Design review: a minibinder for a clostridial sporulation protein

A site built mostly from beta strands poses a double chemical problem. A binder has to replace the water around exposed backbone with well-aligned hydrogen bonds, while fitting a surface on which hydrophobic, polar and charged side chains lie side by side. Here that site belongs to a sporulation protein from Clostridia, and the design is a 91-residue minibinder. All structures and binding effects are computed, not measured, and may be mistaken.

Target sequence: MREPANTPLLPHSLELTGRKKAAIHGVQAVDSFNEQMVALATSEGALTLLGSGLHVSHLNLEDGQLLVEGDIDALEYDSAARPRGSWLSRLTR

Starting binder: GPYEIEELEPFIGNGIKFNPKRPLNVHAEISEKDPKYLRVLFAYFQQVSPDKPGDYEVYQKSVLVDKDDPNLEEVIREAAKEFLEEVKAQQ

At the start, binder strand 3 and the preceding loop pair with the target: G54, Y56 and V58 make backbone hydrogen bonds to target L61, L59 and S57. Binder I16, A43 and F45 gather around target F33, and I16 also bonds to its backbone. Binder F18 rests against target L59 and L61, and binder R39 forms a salt bridge with target E35.

Each mutant is made from the template, the best design so far, and compared with it. Residues belong to the binder unless labelled as the target's.

1. The E29F+G54N mutant is predicted to bind less avidly than the template. In the template, E29 on strand 1 only grazes target N34 and Q36, while loop residue G54 bonds to the backbone of target L61. The mutant has no reliable modelled pose, so contacts cannot explain the loss or assign it to either mutation. The starting design remains the template.

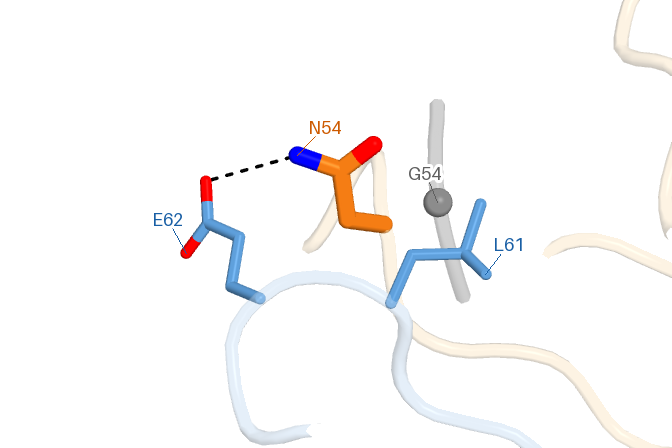
G54N beside target L61 and E62, with the old side chain in gray, the new one in orange and target residues in blue. In every panel, a dashed line is a polar contact in that particular model; the discussion ignores those that don't recur across predictions.

2. For I16Y+A43G+Y56W, the predicted verdict is a large loss. Loop residue I16 and strand 2 residue A43 both touch target F33 in the template, and Y56 pairs with target L59. The mutant cannot be placed with confidence. Enlarging two side chains while putting a flexible glycine into a strand could disturb both fit and fold.

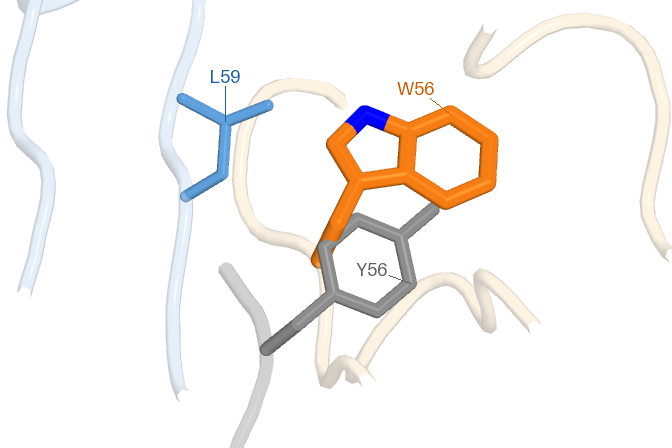
Y56W beside target L59.

3. If L41V+G54T+V58A is engineered into this binder, the target is expected to find it a looser partner. L41 on strand 2 lies against target N34 and E35, G54 pairs with target L61, and V58 covers target V56 and S57. The new contacts are uncertain. Shortening two hydrophobic side chains may cost packing, and branched threonine may restrict the loop.

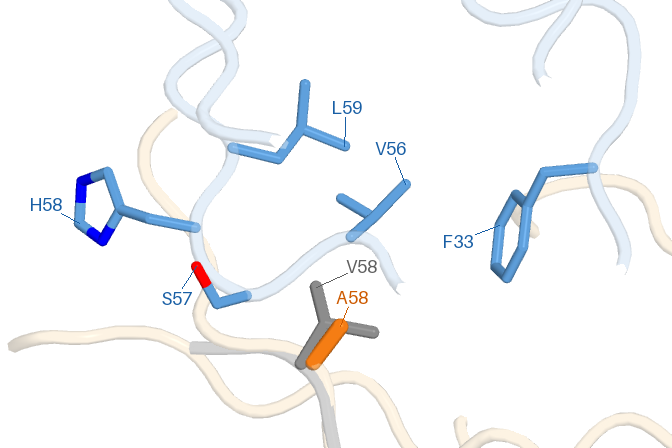
V58A laid onto the template's pose, with target F33 and V56 to L59.

4. With P35D+R39Q+G54N in place, predicted binding rises sharply. On strand 2, Q39 trades arginine's salt bridge with target E35 for a hydrogen bond to target Q36. N54 keeps the backbone bond to target L61 and adds packing against target L61 and E62. Loop position 35 makes no lasting contact before or after. The pose shifts: I16 moves its backbone bond from target F33 to V30, and F18 gains packing with target V27 and a backbone bond to target Q28, while F45 leaves target F33 and D55 stops packing against target N60. The new backbone pairing plausibly contributes to the gain, but no single mutation can be credited. This mutant becomes the template.

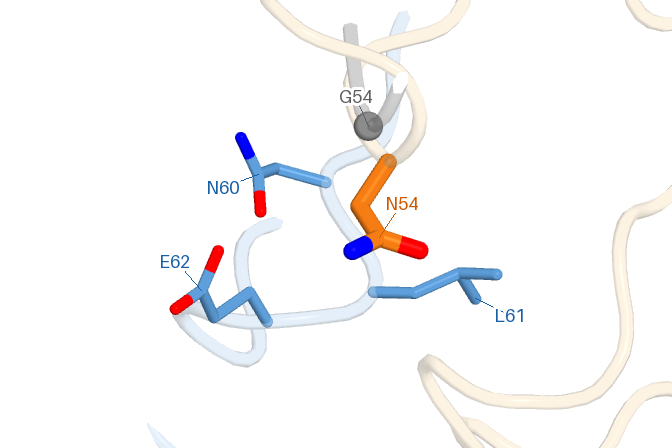
G54N with target N60, L61 and E62, the old binder laid onto the new pose.

5. The E32R+N54G mutant is expected to bind about as well as the template. Arginine at strand 1 position 32 gives up a salt bridge with target R90. Glycine at 54 loses the packing against target L61 and E62 but retains the backbone bond, and D55 again touches target N60. Unless the effects cancel, neither that salt bridge nor the N54 side chain seems essential. The template keeps E32 and N54.

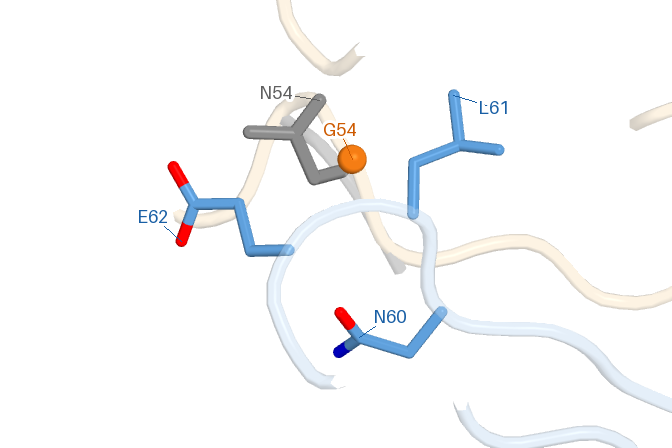
N54G beside target N60, L61 and E62.

6. For E29F+E57D, the predicted verdict is a gain. E29 touches target S32 and bonds to the backbone of target F33, whereas F29 spreads across target V30, S32 and F33. Position 57 on strand 3 only skims target S57 and H58 with either acid. Y56 gains a backbone hydrogen bond to target H58, while I16 and H27 lose contact with target F33. Burying the new ring is a plausible cause, although E57D may contribute. E29F and G54N, unfavorable as a pair in mutant 1, now coexist, so their value apparently depends on the surrounding sequence. This mutant becomes the template.

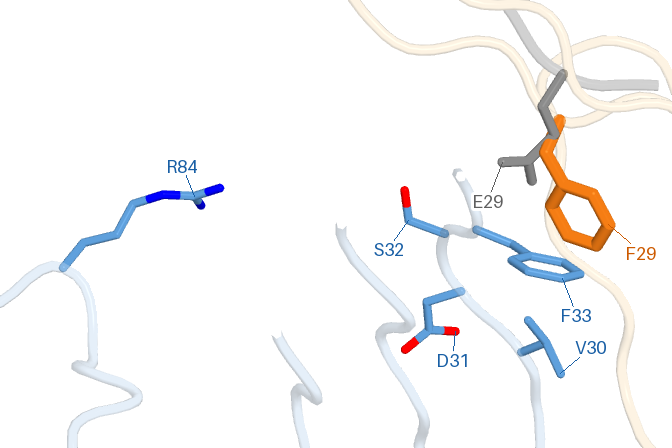
E29F among target V30, D31, S32, F33 and R84.

7. If F29Y+V58Q is introduced, the target is expected to find the binder a far looser partner. F29 covers target V30, S32 and F33, and V58 lies along target V56 to L59. No dependable pose emerges for the mutant. Both mutations put polar groups into packed positions, where they may shed water without finding hydrogen bond partners.

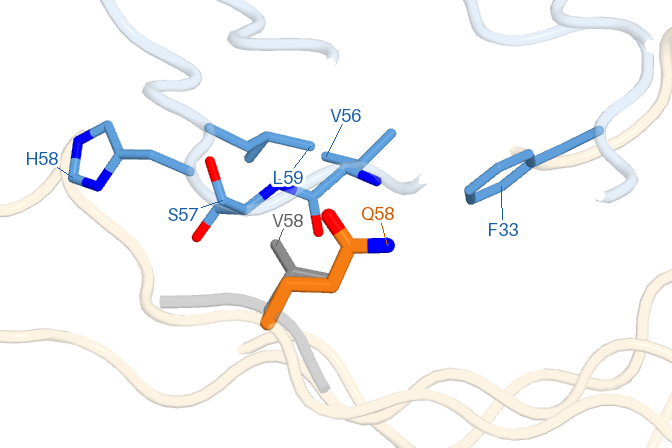
V58Q laid onto the template's pose, with target F33 and V56 to L59.

8. With N19L+Q39N+N54K in place, predicted binding falls steeply. Loop position 19 loses its faint contact with target L61. N39, one methylene shorter than glutamine, no longer bonds to target Q36, while K54 preserves the contacts of N54. F18 also comes away from target V27, Q28 and G64. The shorter reach at 39 and the disturbed F18 loop are both possible causes.

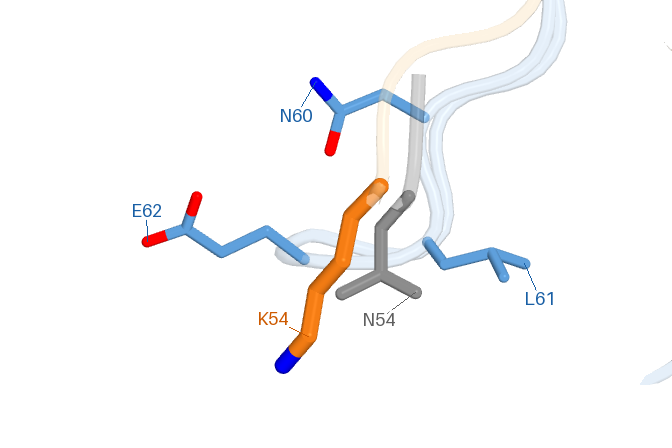
N54K beside target N60, L61 and E62.

9. The K17Y+Y56E mutant is predicted to bind far less avidly than the template. Loop position 17 is marginal either way, brushing target Q28 and A29 before and target R2 after. E56 keeps the backbone bonds but loses tyrosine's packing against target L61. F18 loses its bond to target Q28 and its contacts with target V30 and G64. A carboxylate probably suits this leucine patch poorly, even with strand 3 still paired.

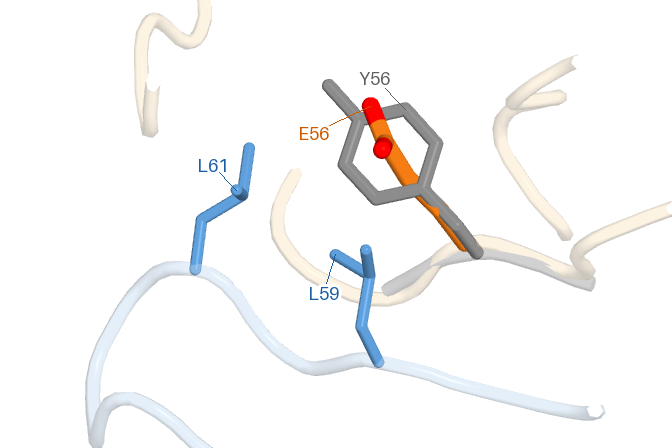
Y56E with target L59 and L61, the old binder laid onto the new pose.

10. For F29Y+L41M, the predicted verdict is a large loss. In the template, F29 and L41 both touch target F33, with L41 also against target N34. The mutant's placement is too uncertain to give new contacts. F29Y is shared with mutant 7, which casts suspicion on the added hydroxyl, but each time a second mutation could be responsible.

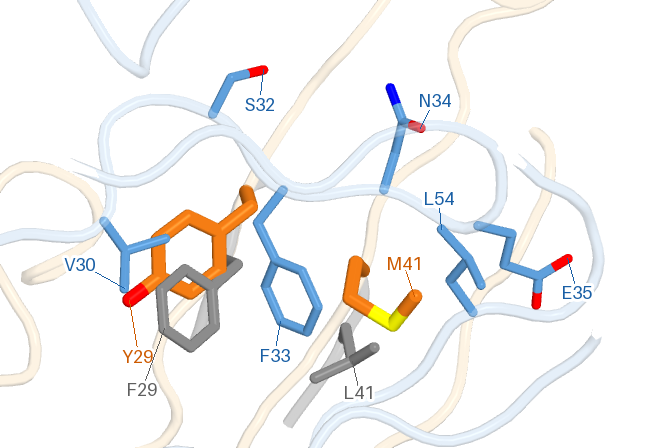
F29Y+L41M with target V30, S32, F33, N34, E35 and L54.

11. If F18L+D57E+V58L is built in, the binder is expected to be a far looser partner. F18 reaches target V27, Q28, V30, L59, L61 and G64, V58 sits on the paired target strand, and D57 is peripheral. The mutant yields no trustworthy pose. Both leucines preserve hydrophobic character, so shape may matter: leucine lacks phenylalanine's flat face and valine's strand-favoring branch.

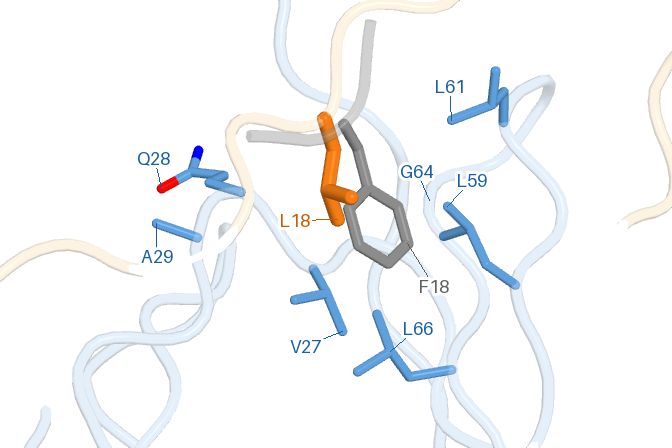
F18L among target V27, Q28, A29, L59, L61, G64 and L66.

12. With I16Q+V48L+Y56D in place, predicted binding drops greatly. In the template, I16 pairs with target V30, loop residue V48 scarcely reaches target H58, and Y56 covers target L59 and L61. The new interface is unresolved. As in mutant 9, an acid replaces the ring beside two leucines, a plausible penalty that cannot be separated from the other mutations.

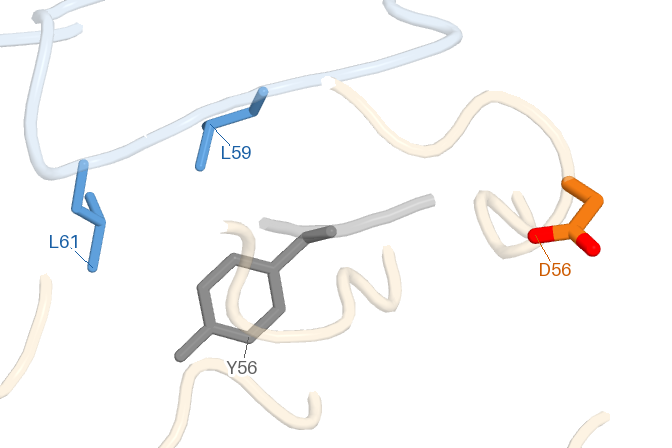
Y56D laid onto the template's pose, with target L59 and L61.

13. The G15N+F18A+F29W mutant is expected to bind much less avidly than the template. Loop position 15 loses its light touch on target V30 and D31, and A18 holds none of phenylalanine's contacts. W29 still covers target V30, S32 and F33 and adds a bond to the backbone of target V30. The pose shifts, unpairing I16 from target V30 and taking L24 off target L59 and L61. Removal of the F18 ring is the most natural explanation, though it is not isolated.

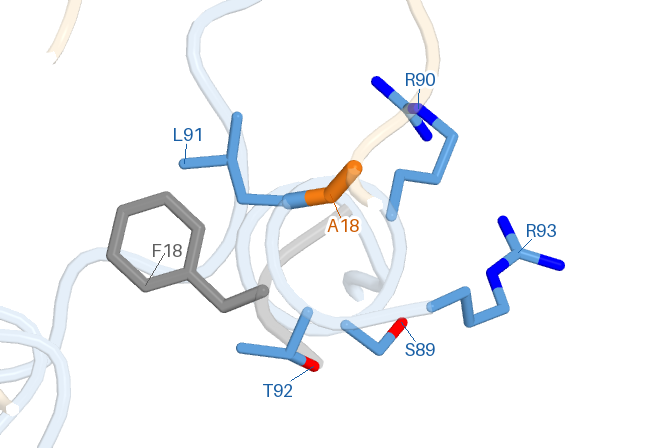
F18A with target S89 to R93, the old binder laid onto the new pose.

14. For Q39K+Q60I, the predicted verdict is a large loss. Q39 bonds to target Q36, while Q60 on strand 3 lies against target F33 and H55 and bonds to the backbone of target L54 and V56. The mutant has no convincing pose. Isoleucine cannot make side-chain hydrogen bonds and lysine can only donate them, so either replacement could leave polar groups unsatisfied.

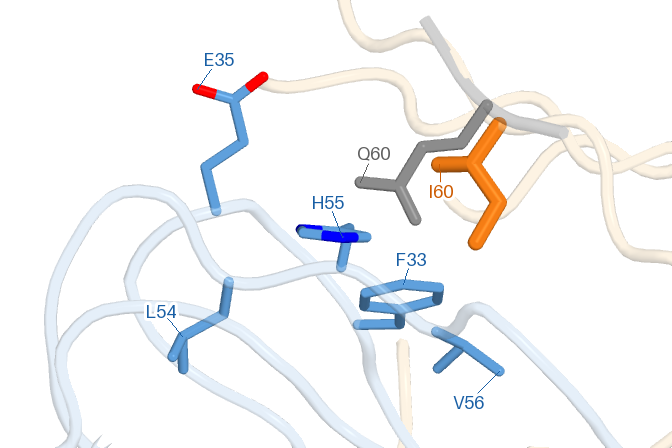
Q60I with target F33, E35, L54, H55 and V56.

15. If P20Y+F29E+Q60E is introduced, the target is expected to find the binder a much looser partner. The pose shifts, and loop position 20 goes from grazing target L61 and E62 to leaning on target R90. E29 regains its bond to the backbone of target F33 but leaves target V30. E60 keeps a bond to target V56 while losing the one to target L54 and the packing against target F33. The lost ring at 29 and the lost amide donor at 60 may both count.

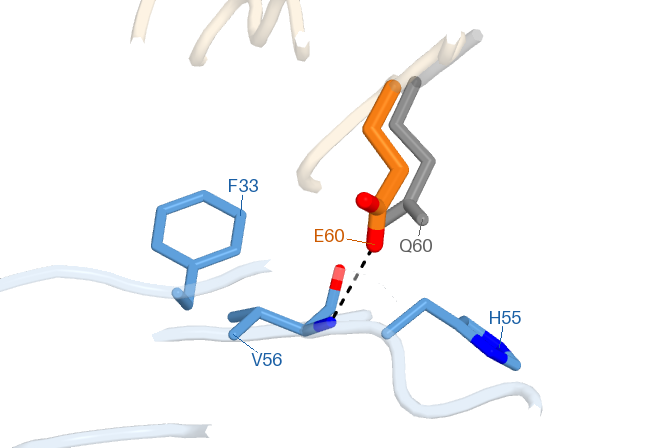
Q60E with target F33, H55 and V56, the old binder laid onto the new pose.

16. With I16Y+K17D in place, predicted binding falls. Y16 retains the backbone bond to target V30, and D17, like lysine, only brushes target Q28 and A29. These local contacts do not explain the loss. The effect may be indirect, since the pose shifts, separating F18 from target V30 and F29 from target S32.

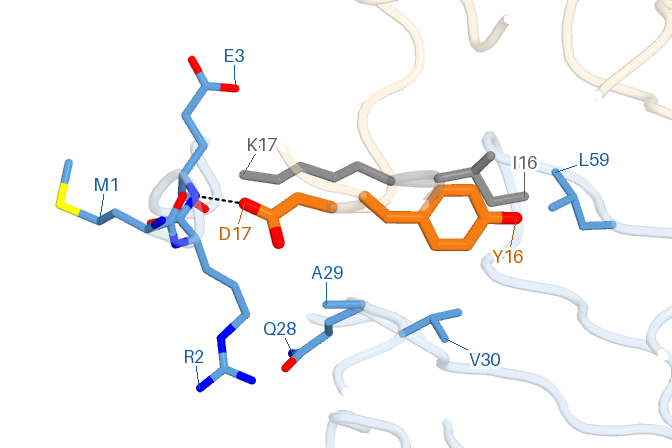
I16Y+K17D with target M1 to E3, Q28 to V30 and L59.

17. The F18M+K33M+S62N mutant is predicted to bind far less avidly than the template. M18 still touches target V27, Q28, L61 and G64, but loses target V30, L59 and the backbone bond to target Q28. Strand 1 position 33 loses a faint contact with target Q36, and strand 3 position 62 keeps its bond to target E35 without the packing. The shifted pose also costs contacts at L41, N54 and Q60. Flexible methionine may brace the site less well than a ring.

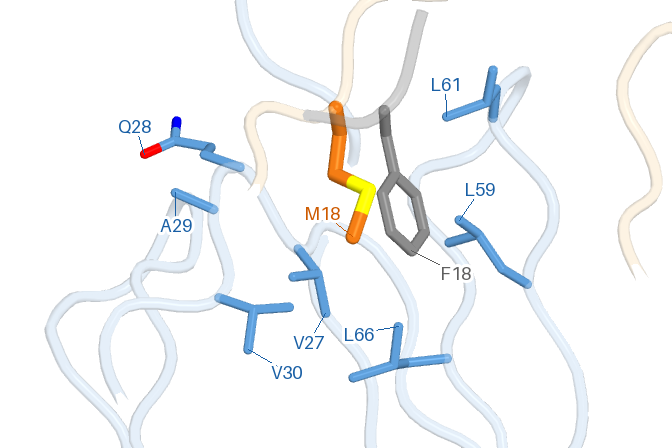
F18M among target V27 to V30, L59, L61 and L66.

18. For R22M+L24M, the predicted verdict is a large loss. In the template, R22 grazes target L61 and L24 rests on target L59 and L61, but neither loop methionine holds a contact. The pose shifts: I16 returns its backbone bond from target V30 to F33, and F18 loses target V27 and its bond to target Q28. New contacts from N14 to target N34 and M37 apparently do not compensate. L24 may help position the loop, although R22 could matter too.

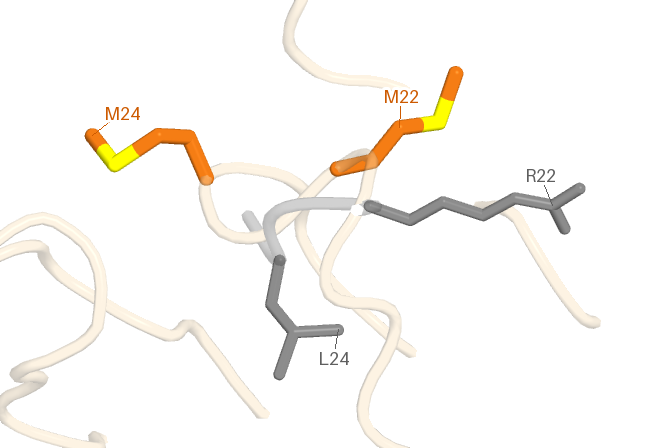
R22M+L24M, the old binder laid onto the new pose, with no target residue near enough to draw.

The best design by prediction is mutant 6, which carries E29F+P35D+R39Q+G54N+E57D. It is expected to bind far better than the start, and its interface is modelled with confidence.

Final binder: GPYEIEELEPFIGNGIKFNPKRPLNVHAFISEKDDKYLQVLFAYFQQVSPDKPNDYDVYQKSVLVDKDDPNLEEVIREAAKEFLEEVKAQQ

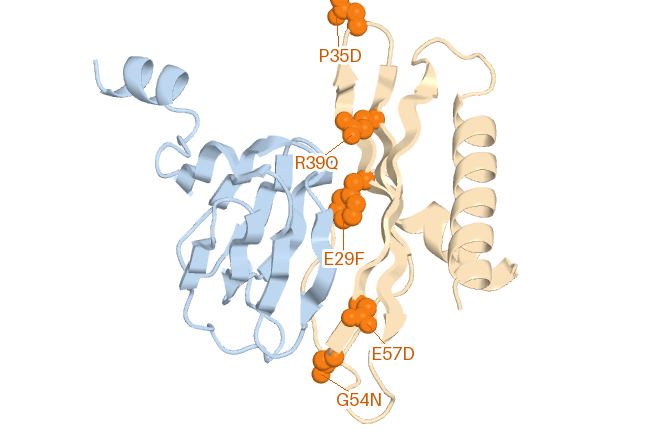
The final complex, with the target in pale blue, the binder in pale orange and side chains that differ from the start as orange spheres.

The predictions favor a binder that pairs with two stretches of target backbone: I16 and F18 with target V30 and Q28, and N54, Y56 and V58 with target L61, L59 and S57. They also favor closely fitted hydrophobic cover. That means phenylalanine at 18 spanning both stretches, leucine at 24 and tyrosine at 56 over target L59 and L61, valine at 58, and phenylalanine at 29 with leucine at 41 around target F33.

At the polar positions, the favored side chains are neutral: glutamine at 39 for target Q36, glutamine at 60 for the backbone of target L54 and V56, and serines at 31 and 62 for target N34 and E35. Position 54 appears to contribute chiefly through its backbone.

The predictions argue against acids at 56, smaller or more flexible residues at 18, tyrosine at 29, changes of size or polarity at 58, loss of the glutamines at 39 and 60, and loop mutations that displace F18. Every mutant combines mutations, so these preferences are inferences, and they apply most directly to the final sequence and pose.